# Side-chain edits in a minibinder for flagellar protein FliE

Target, the flagellar hook-basal body complex protein FliE from a Deltaproteobacteria bacterium: MKVQLDPKIFEPTSPLQPRRASAKDFSEVLKEAIKEVNRLQLEADKAMEDLALGKGDLHNTIIAVEKAEISFRLMMQIRNKLIRAYEEVMRMQL

Starting design, a 63-residue minibinder: SPAETVEKMIDVASRLASLLDKYIKSDSPEDSKEIPKKIEEGNDEFDELLEQLKEEVEEVLNS

This is the structural model for those sequences.
């Protein structure tokens, strides 16, 4: 897996985040989830490298890759929802 | 009201982030199947709230 989530896309100064008071709660929860998704990507990469070297297990590698891919997709769904909500809030200047 | 709708959307977003964190950390086959379903339900709830927010914002801007 070569796709990594950059935590900066969820920082309070990003147009993706609400105003500071609300955005702080979201940012903290999302930062933890981002760190875990990145960890899964690294584990999947390691499993694929081990498999290529003849050291790994194909079944476990497939599971690791699938979990990393699904986790990334779900995170992106959440991110896209937040962007849309932020745009509506900015229309009101809340 | 728009403020109440935004508050509900924040609650849903926090739940979705917590569900994703649980999905990532869980080794349970049941969680691997059920948590994505719960996330999709939350995504649907968020979409409904977003549509409600759009309507409420239009009412404010047109009043």
């Amino acid at each position: 897996m070569k796709v990594q989530l950059d935590p900066k896309i969820f920082e309070p100064t990003s147009p993706l985040q609400p105003r500071r008071a609300s955005a702080k709660d979201f940012s903290e929860v999302l930062k933890e989830a981002i760190k875990e998704v990145n960890r899964l990507q690294l584990e999947a990469d390691k499993a694929m490298e081990d498999l290529a070297l003849g050291k790994g297990d194909l079944h476990n590698t497939i599971i690791a890759v699938e979990k990393a891919e699904i986790s990334f997709r779900l995170m992106m769904q959440i991110r896209n929802k937040l962007i849309r909500a932020y745009e509506e809030v900015m229309r009101m200047q809340l | 009201s728009p403020a109440e709708t935004v508050e509900k959307m924040i609650d849903v977003a926090s739940r979705l982030a917590s569900l994703l964190d649980k999905y990532i950390k869980s080794d349970s086959p049941e969680d691997s199947k059920e948590i994505p379903k719960k996330i999709e339900e939350g995504n649907d709830e968020f979409d409904e709230l977003l549509e409600q927010l759009k309507e409420e914002v239009e009412e404010v801007l047109n009043s």

The binder laid two helices across a mostly helical site. Helix 1 covered a hydrophobic surface that included target Phe26, Val29, Leu30, Met75 and Ile78, and ended near target Glu36 and Lys67. Helix 2 ran from target Leu74 to Met92, along a more polar strip carrying Gln77, Lys81, Glu88 and Arg91.

All structures and binding outcomes here were predicted by computer, and none was measured. Each round was compared with the parent sequence, meaning the best design up to that point.

## Helix 2 and the strip from target Leu74 to Met92

Round 1 changed binder Asn43 to Ala and Val57 to Met, which rendered the design less potent in predicted binding. Asn43 had hydrogen-bonded to target Gln77 and rested against Lys81, while Val57 had met target Met92. The variant could not be placed reliably on FliE, and the cost could not be assigned to either edit. Both were dropped.

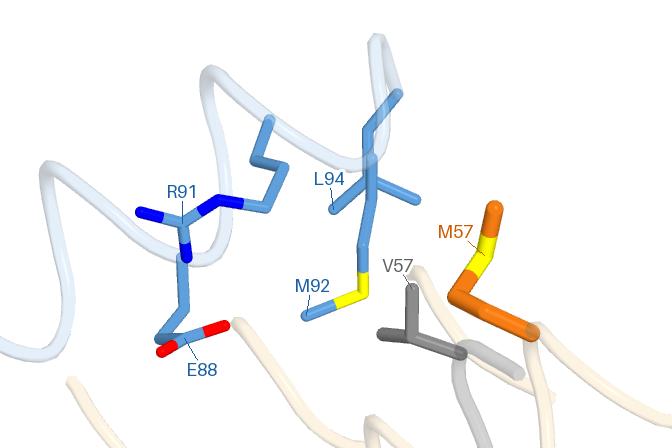
Binder Val57 to Met near target Glu88, Arg91 and Met92, with the old side chain in gray, the new one in orange and target residues in blue. In every panel, a dashed line is a polar contact in that particular model; the description keeps to bonds found in a majority of the models.

In round 2, Leu61 to Lys in the binder was expected to leave affinity essentially intact. The leucine, near the end of helix 2, had only grazed target Arg91, and the lysine found no lasting partner, so there was probably little to lose. The parent sequence kept Leu61.

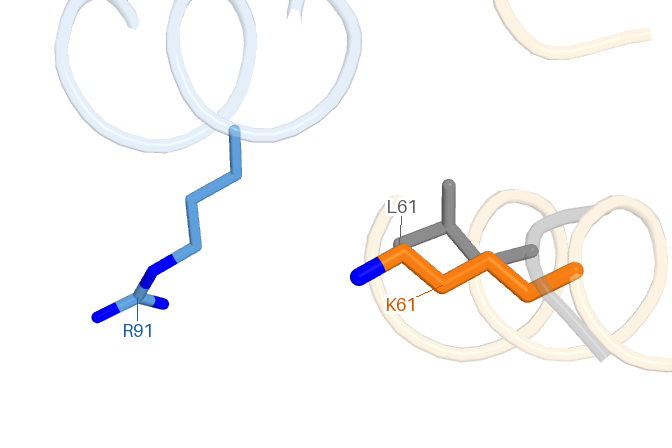
Binder Leu61 to Lys beside target Arg91.

The Asp47 to Leu variant of round 3, set against the parent sequence, was a weaker predicted binder. Binder Asp47 had formed a salt bridge with target Lys81, which an uncharged leucine cannot do. That loss was a plausible cause, although the variant's position on the target was uncertain. Asp47 stayed.

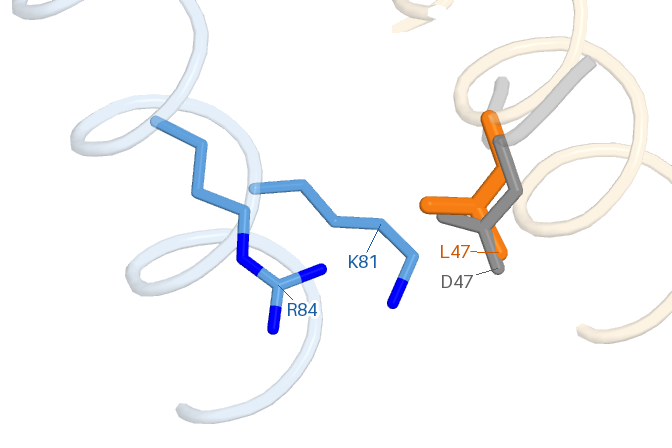
Binder Asp47 to Leu near target Lys81 and Arg84.

Round 4 took binder Ile39 to Ala, and the verdict was that modelled binding got worse. Ile39 had leaned on target Leu74, and alanine's single methyl group was probably too short to maintain that hydrophobic contact. No dependable model of the new complex was available to confirm this, and the edit was discarded.

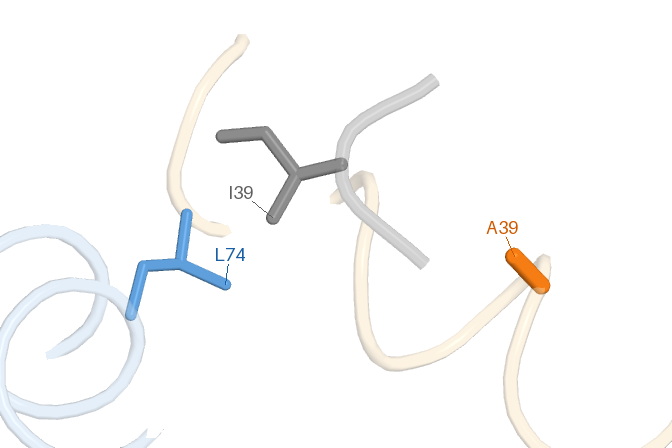
Binder Ile39 to Ala beside target Leu74, with the variant superimposed on the earlier design's pose.

In round 5, binder Asp47 to Glu together with Val57 to Leu was predicted to be detrimental to binding. Each edit preserved chemical character while adding a carbon, one opposite target Lys81 and the other opposite Met92. Side-chain length may have mattered at either site, but the paired edits and an unresolved binding geometry left that open. Neither was kept.

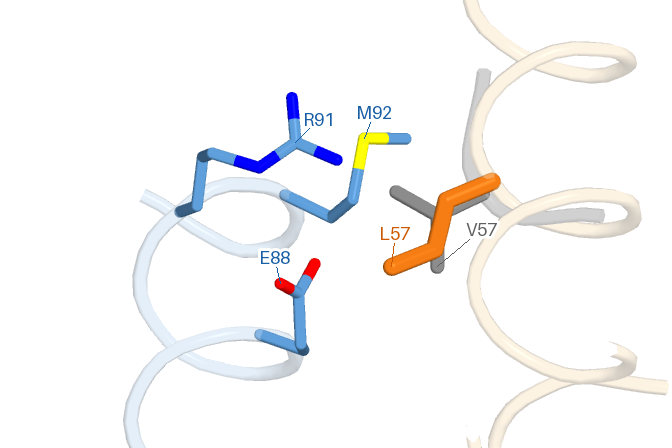
Binder Val57 to Leu near target Glu88, Arg91 and Met92.

When Glu58 to Asp was applied to the binder in round 6, predicted binding went up. Both acids formed a salt bridge with target Arg91, so the contacts alone did not explain the gain. The shorter aspartate may have held the pairing with less loss of side-chain freedom. Asp58 entered the parent sequence.

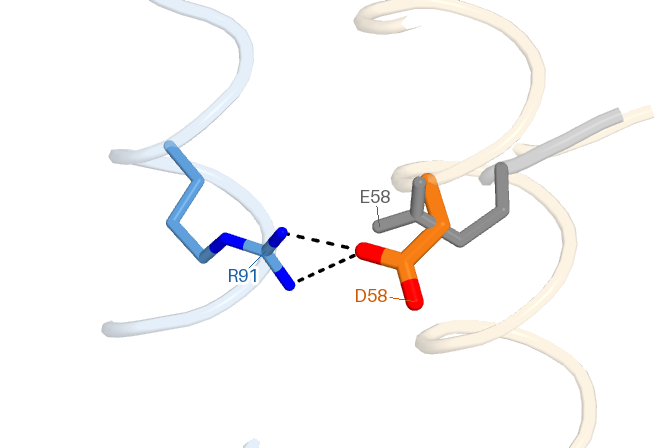
Binder Glu58 to Asp beside target Arg91.

Round 7 changed that same residue, Asp58 to Tyr, and left the binder far less potent in computed binding. A bulky neutral ring replaced the carboxylate that had paired with target Arg91, and no trustworthy bound arrangement emerged. Together with the previous round, this suggested a preference for a compact acid, and Asp58 was retained.

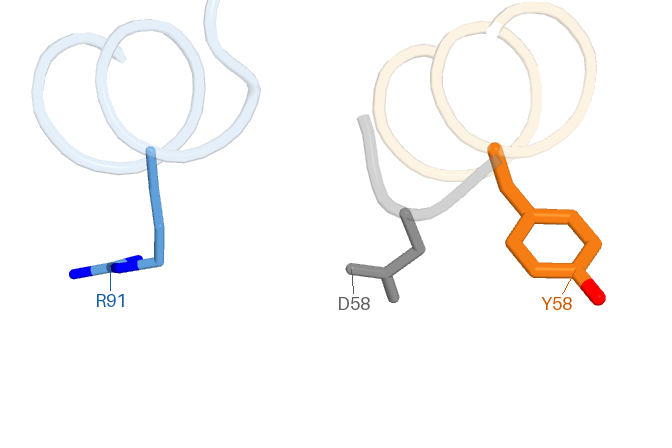
Binder Asp58 to Tyr beside target Arg91.

## Helix 1 opposite target Glu32 and Ala33

In round 8, Asp21 to Ile in the binder was expected to raise affinity by a large margin. The aspartate had made no stable contact, whereas isoleucine settled against target Glu32 and Ala33. Nearby, binder Lys25 gained a salt bridge to Glu32, and binder Ala17 regained contact with target Val29. The edit probably helped both by adding nonpolar surface and by removing a negative charge from an acidic neighborhood. Ile21 was carried forward.

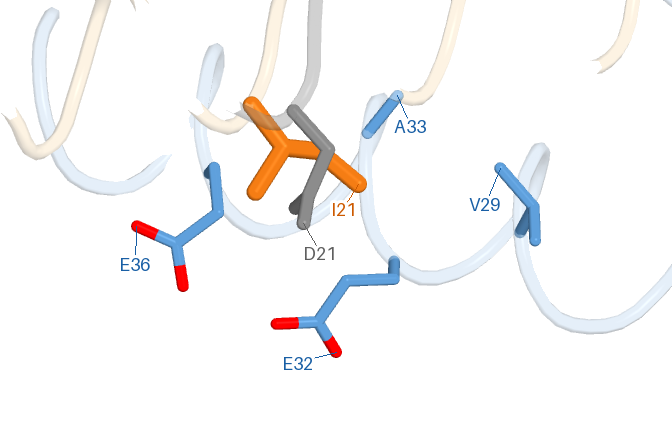
Binder Asp21 to Ile among target Val29, Glu32, Ala33 and Glu36.

## The target's Leu16 loop and the Lys81 to Leu94 stretch

The round 9 variant, with binder Ile10 to Tyr and Leu61 to Glu, was a weaker predicted binder than the parent sequence. On helix 1, Ile10 had touched target Leu16, Pro18 and Phe26, and tyrosine lost the Leu16 contact. On helix 2, Glu61 turned a packing contact with target Arg91 into a salt bridge. A new charge pair was therefore no guarantee of a net gain, though neither edit could be blamed alone. Both were set aside.

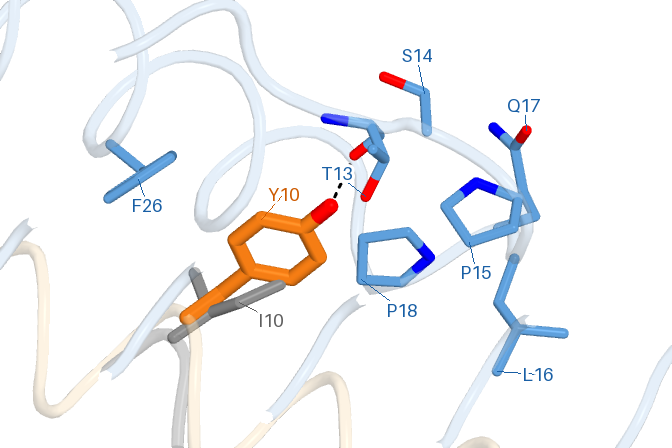
Binder Ile10 to Tyr near target Leu16, Pro18 and Phe26.

For binder Phe46 to Tyr in round 10, the upshot was about the same modelled binding. The phenylalanine on helix 2 had lain against target Lys81, Leu82 and Ala85. Tyrosine kept only Lys81, adding a hydrogen bond to its backbone, while binder Val6 lost touch with target Leu16. The polar gain may have offset the lost packing, and Phe46 remained.

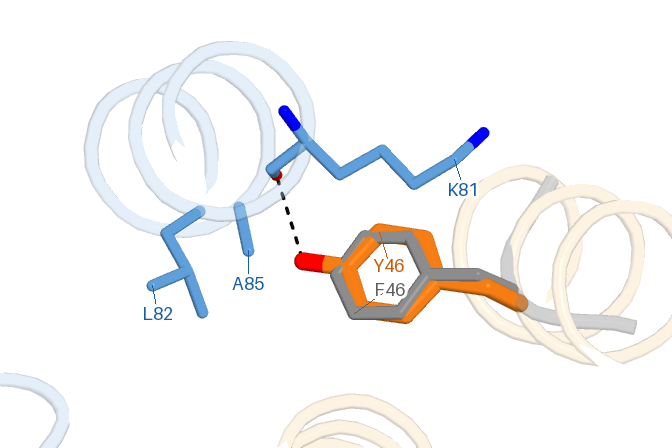
Binder Phe46 to Tyr near target Lys81, Leu82 and Ala85.

Binder Leu61 to Tyr, in round 11, was computed to be detrimental relative to the parent sequence. The ring lay against target Leu94 instead of Arg91, and binder Val6 again parted from target Leu16. That second loss had been tolerated in round 10, so a poor fit of the large ring at the helix end seemed the likelier cause. The edit was dropped.

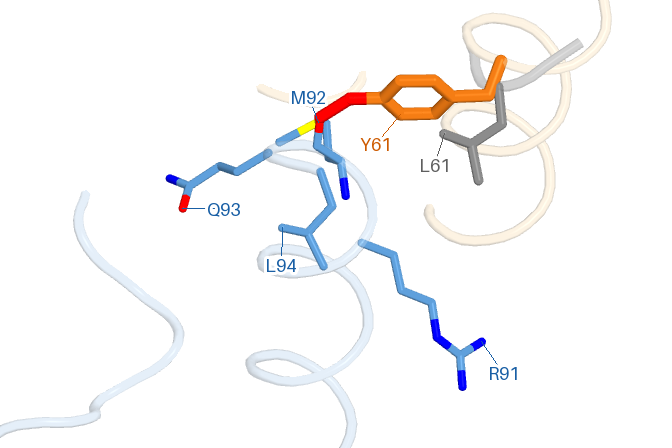
Binder Leu61 to Tyr near target Arg91, Met92, Gln93 and Leu94.

With Lys54 to Asn applied to the binder in round 12, predicted binding stayed flat. The lysine on helix 2 had rested against target Glu88, and asparagine preserved that contact while adding a hydrogen bond. Such bonds often yield little when water competes for the same groups, which may have been the case here. Lys54 stayed.

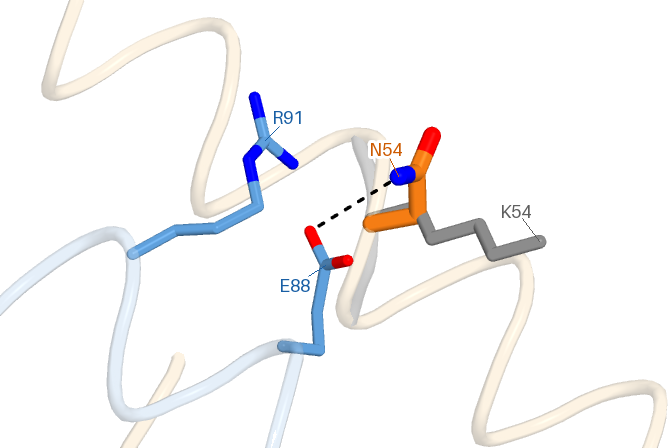
Binder Lys54 to Asn near target Glu88 and Arg91.

## Helix 1 across target Phe26 to Leu40

Round 13 combined Ile10 to Glu with Ser14 to Val, rendering the binder neither more nor less potent in predicted binding. Glu10 still touched target Phe26 but exchanged Leu16 and Pro18 for a salt bridge with Arg20. Val14 sat against target Phe26 and Val29, which serine had only brushed. Elsewhere, binder Leu53 reached target Ala85, and binder Ala13 lost Phe26. Gains and losses may have cancelled, and neither edit was adopted.

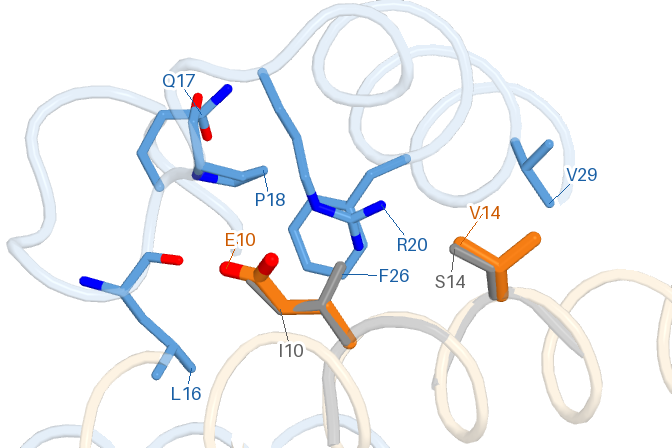
Binder Ile10 to Glu and Ser14 to Val near target Leu16, Pro18, Arg20, Phe26 and Val29.

In round 14, Ile24 to Phe in the binder was expected to lower affinity sharply. Near the end of helix 1, Ile24 had fitted among target Glu36, Val37, Leu40 and Ser71, with a backbone hydrogen bond to Lys67. Phenylalanine retained only Leu40 and Ser71.

The disturbance spread: binder Tyr23 lost its own backbone bond to Lys67, and binder Ala17 and Leu20 lost target Val29 and Ser71, respectively. New contacts from binder Leu20 to target Ile78 and binder Leu53 to target Ala85 did not compensate. The rigid ring probably kept the helix from seating well, and Ile24 was kept.

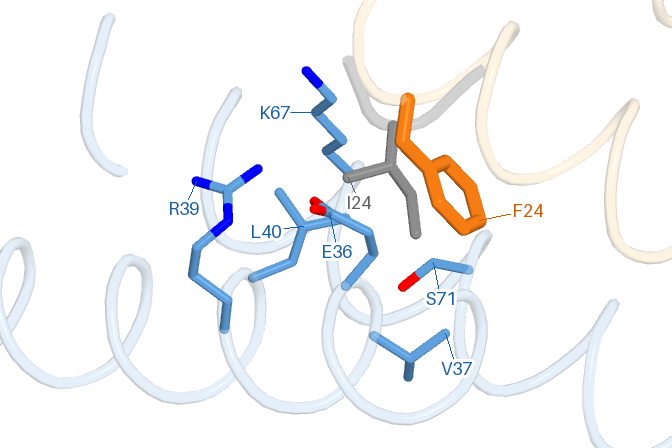
Binder Ile24 to Phe among target Glu36, Val37, Leu40, Lys67 and Ser71.

The Ile10 to Leu variant of round 15 was, by prediction, roughly as good a binder as the parent sequence. Leucine held on to target Pro18 and Phe26 but missed Leu16, suggesting that this loop contact was dispensable and was unlikely to explain round 9 by itself. The binder kept Ile10.

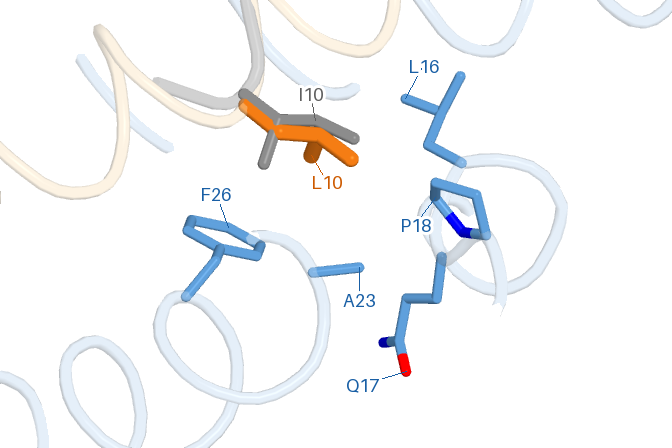
Binder Ile10 to Leu near target Leu16, Pro18 and Phe26.

Round 16 paired binder Ile24 to Met with Val57 to Asp, and the result was worse modelled binding. Methionine kept the isoleucine's packing partners and added target Ala33, but the backbone hydrogen bond moved from target Lys67 to Arg39. On helix 2, Asp57 gave up valine's contacts with target Arg91 and Met92 and put a negative charge close to Glu88.

The binder also shifted: its Val6 left target Leu16 for Glu88 and Met92, its Ile10 left Leu16 and Pro18, and its Ala13 met Leu82. Charge repulsion was a plausible contributor, but its effect could not be separated from that of the methionine. Neither edit went forward.

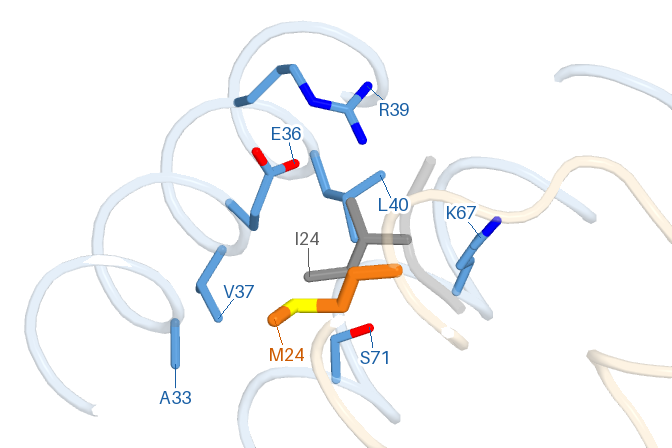
Binder Ile24 to Met among target Ala33, Glu36, Val37, Arg39, Leu40, Lys67 and Ser71.

## The hydrophobic center and the ends of helix 2

In round 17, binder Ala17 to Phe with Pro36 to Leu was predicted to be beneficial for binding. Ala17 had touched only target Val29, whereas the ring reached from helix 1 into a pocket of target Phe10, Phe26, Val29, Leu30, Ala33, Met75, Ile78 and Leu82. Leu36, early in helix 2, merely skimmed target Ile70 and Leu74, where proline had made no consistent contact. Binder Ser26 gained a hydrogen bond to target Lys67, while binder Ile24 and Asn43 lost theirs to Lys67 and Gln77.

Filling the pocket was the most visible explanation, but replacing proline could also have steadied helix 2, and neither edit was tested alone. Both joined the parent sequence.

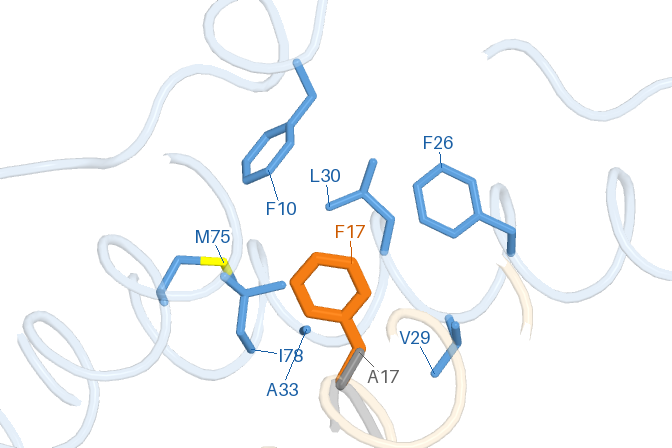
Binder Ala17 to Phe among target Phe10, Phe26, Val29, Leu30, Ala33, Met75 and Ile78.

When Lys38 to Glu and Val60 to Leu were applied to the binder in round 18, computed binding stayed about level. Position 38 had no persistent target contact with either charge. Leu60 made fuller contact with target Met92 than valine had, perhaps too near the edge of the interface to matter. Neither edit was kept.

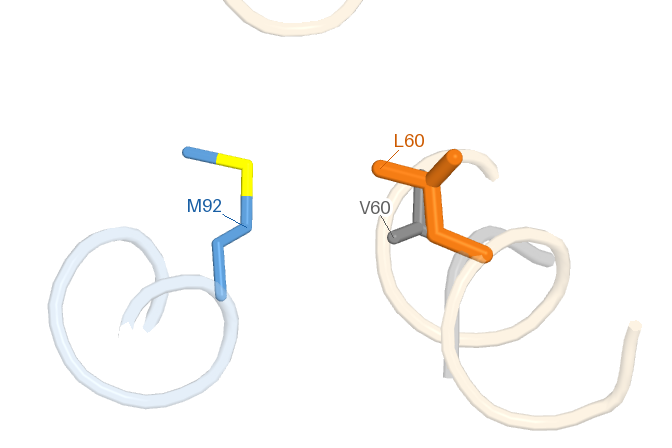
Binder Val60 to Leu beside target Met92.

## The whole interface

The best design came from round 17 and carried Ala17 to Phe, Asp21 to Ile, Pro36 to Leu and Glu58 to Asp. It was predicted to bind far better than the starting design, with a confidently modelled interface.

Final sequence: SPAETVEKMIDVASRLFSLLIKYIKSDSPEDSKEILKKIEEGNDEFDELLEQLKEEVDEVLNS

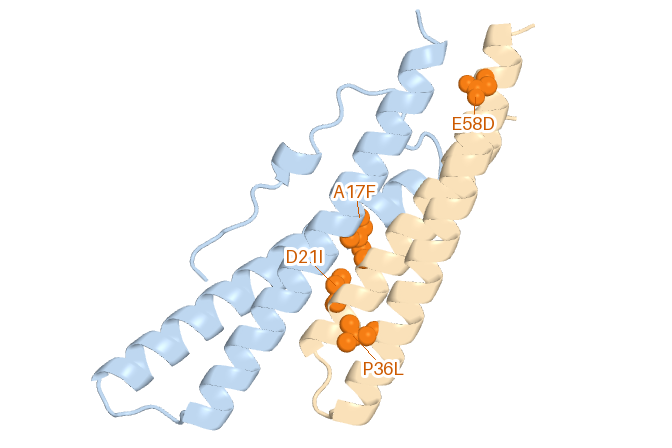
The final complex, with FliE in pale blue, the binder in pale orange and side chains that differ from the start as orange spheres.

On binder helix 1, the predictions favored a continuous hydrophobic face. That meant isoleucine rather than aspartate at 21, opposite target Glu32 and Ala33, and isoleucine at 24, against target Val37 and Leu40. Phenylalanine at 17 filled the central pocket, though it was favored only as a pair with Leu36. Position 10 was more permissive, accepting leucine as readily as isoleucine.

On binder helix 2, they favored a substantial aliphatic side chain at 39 for target Leu74, and aspartates at 47 and 58 for target Lys81 and Arg91. Either phenylalanine or tyrosine served at 46. Valine remained the safest choice at 57, although its replacements were only tried alongside other edits.

The predictions argued against aromatic bulk at binder positions 24, 58 and 61, against trimming 39 or removing the charge at 47, and more tentatively against an acid at 57 beside target Glu88. Variants that added polar contacts at binder positions 10, 46, 54 or 61 brought no net gain, while the largest predicted improvement came from putting a nonpolar side chain where an unpaired acid had faced the target.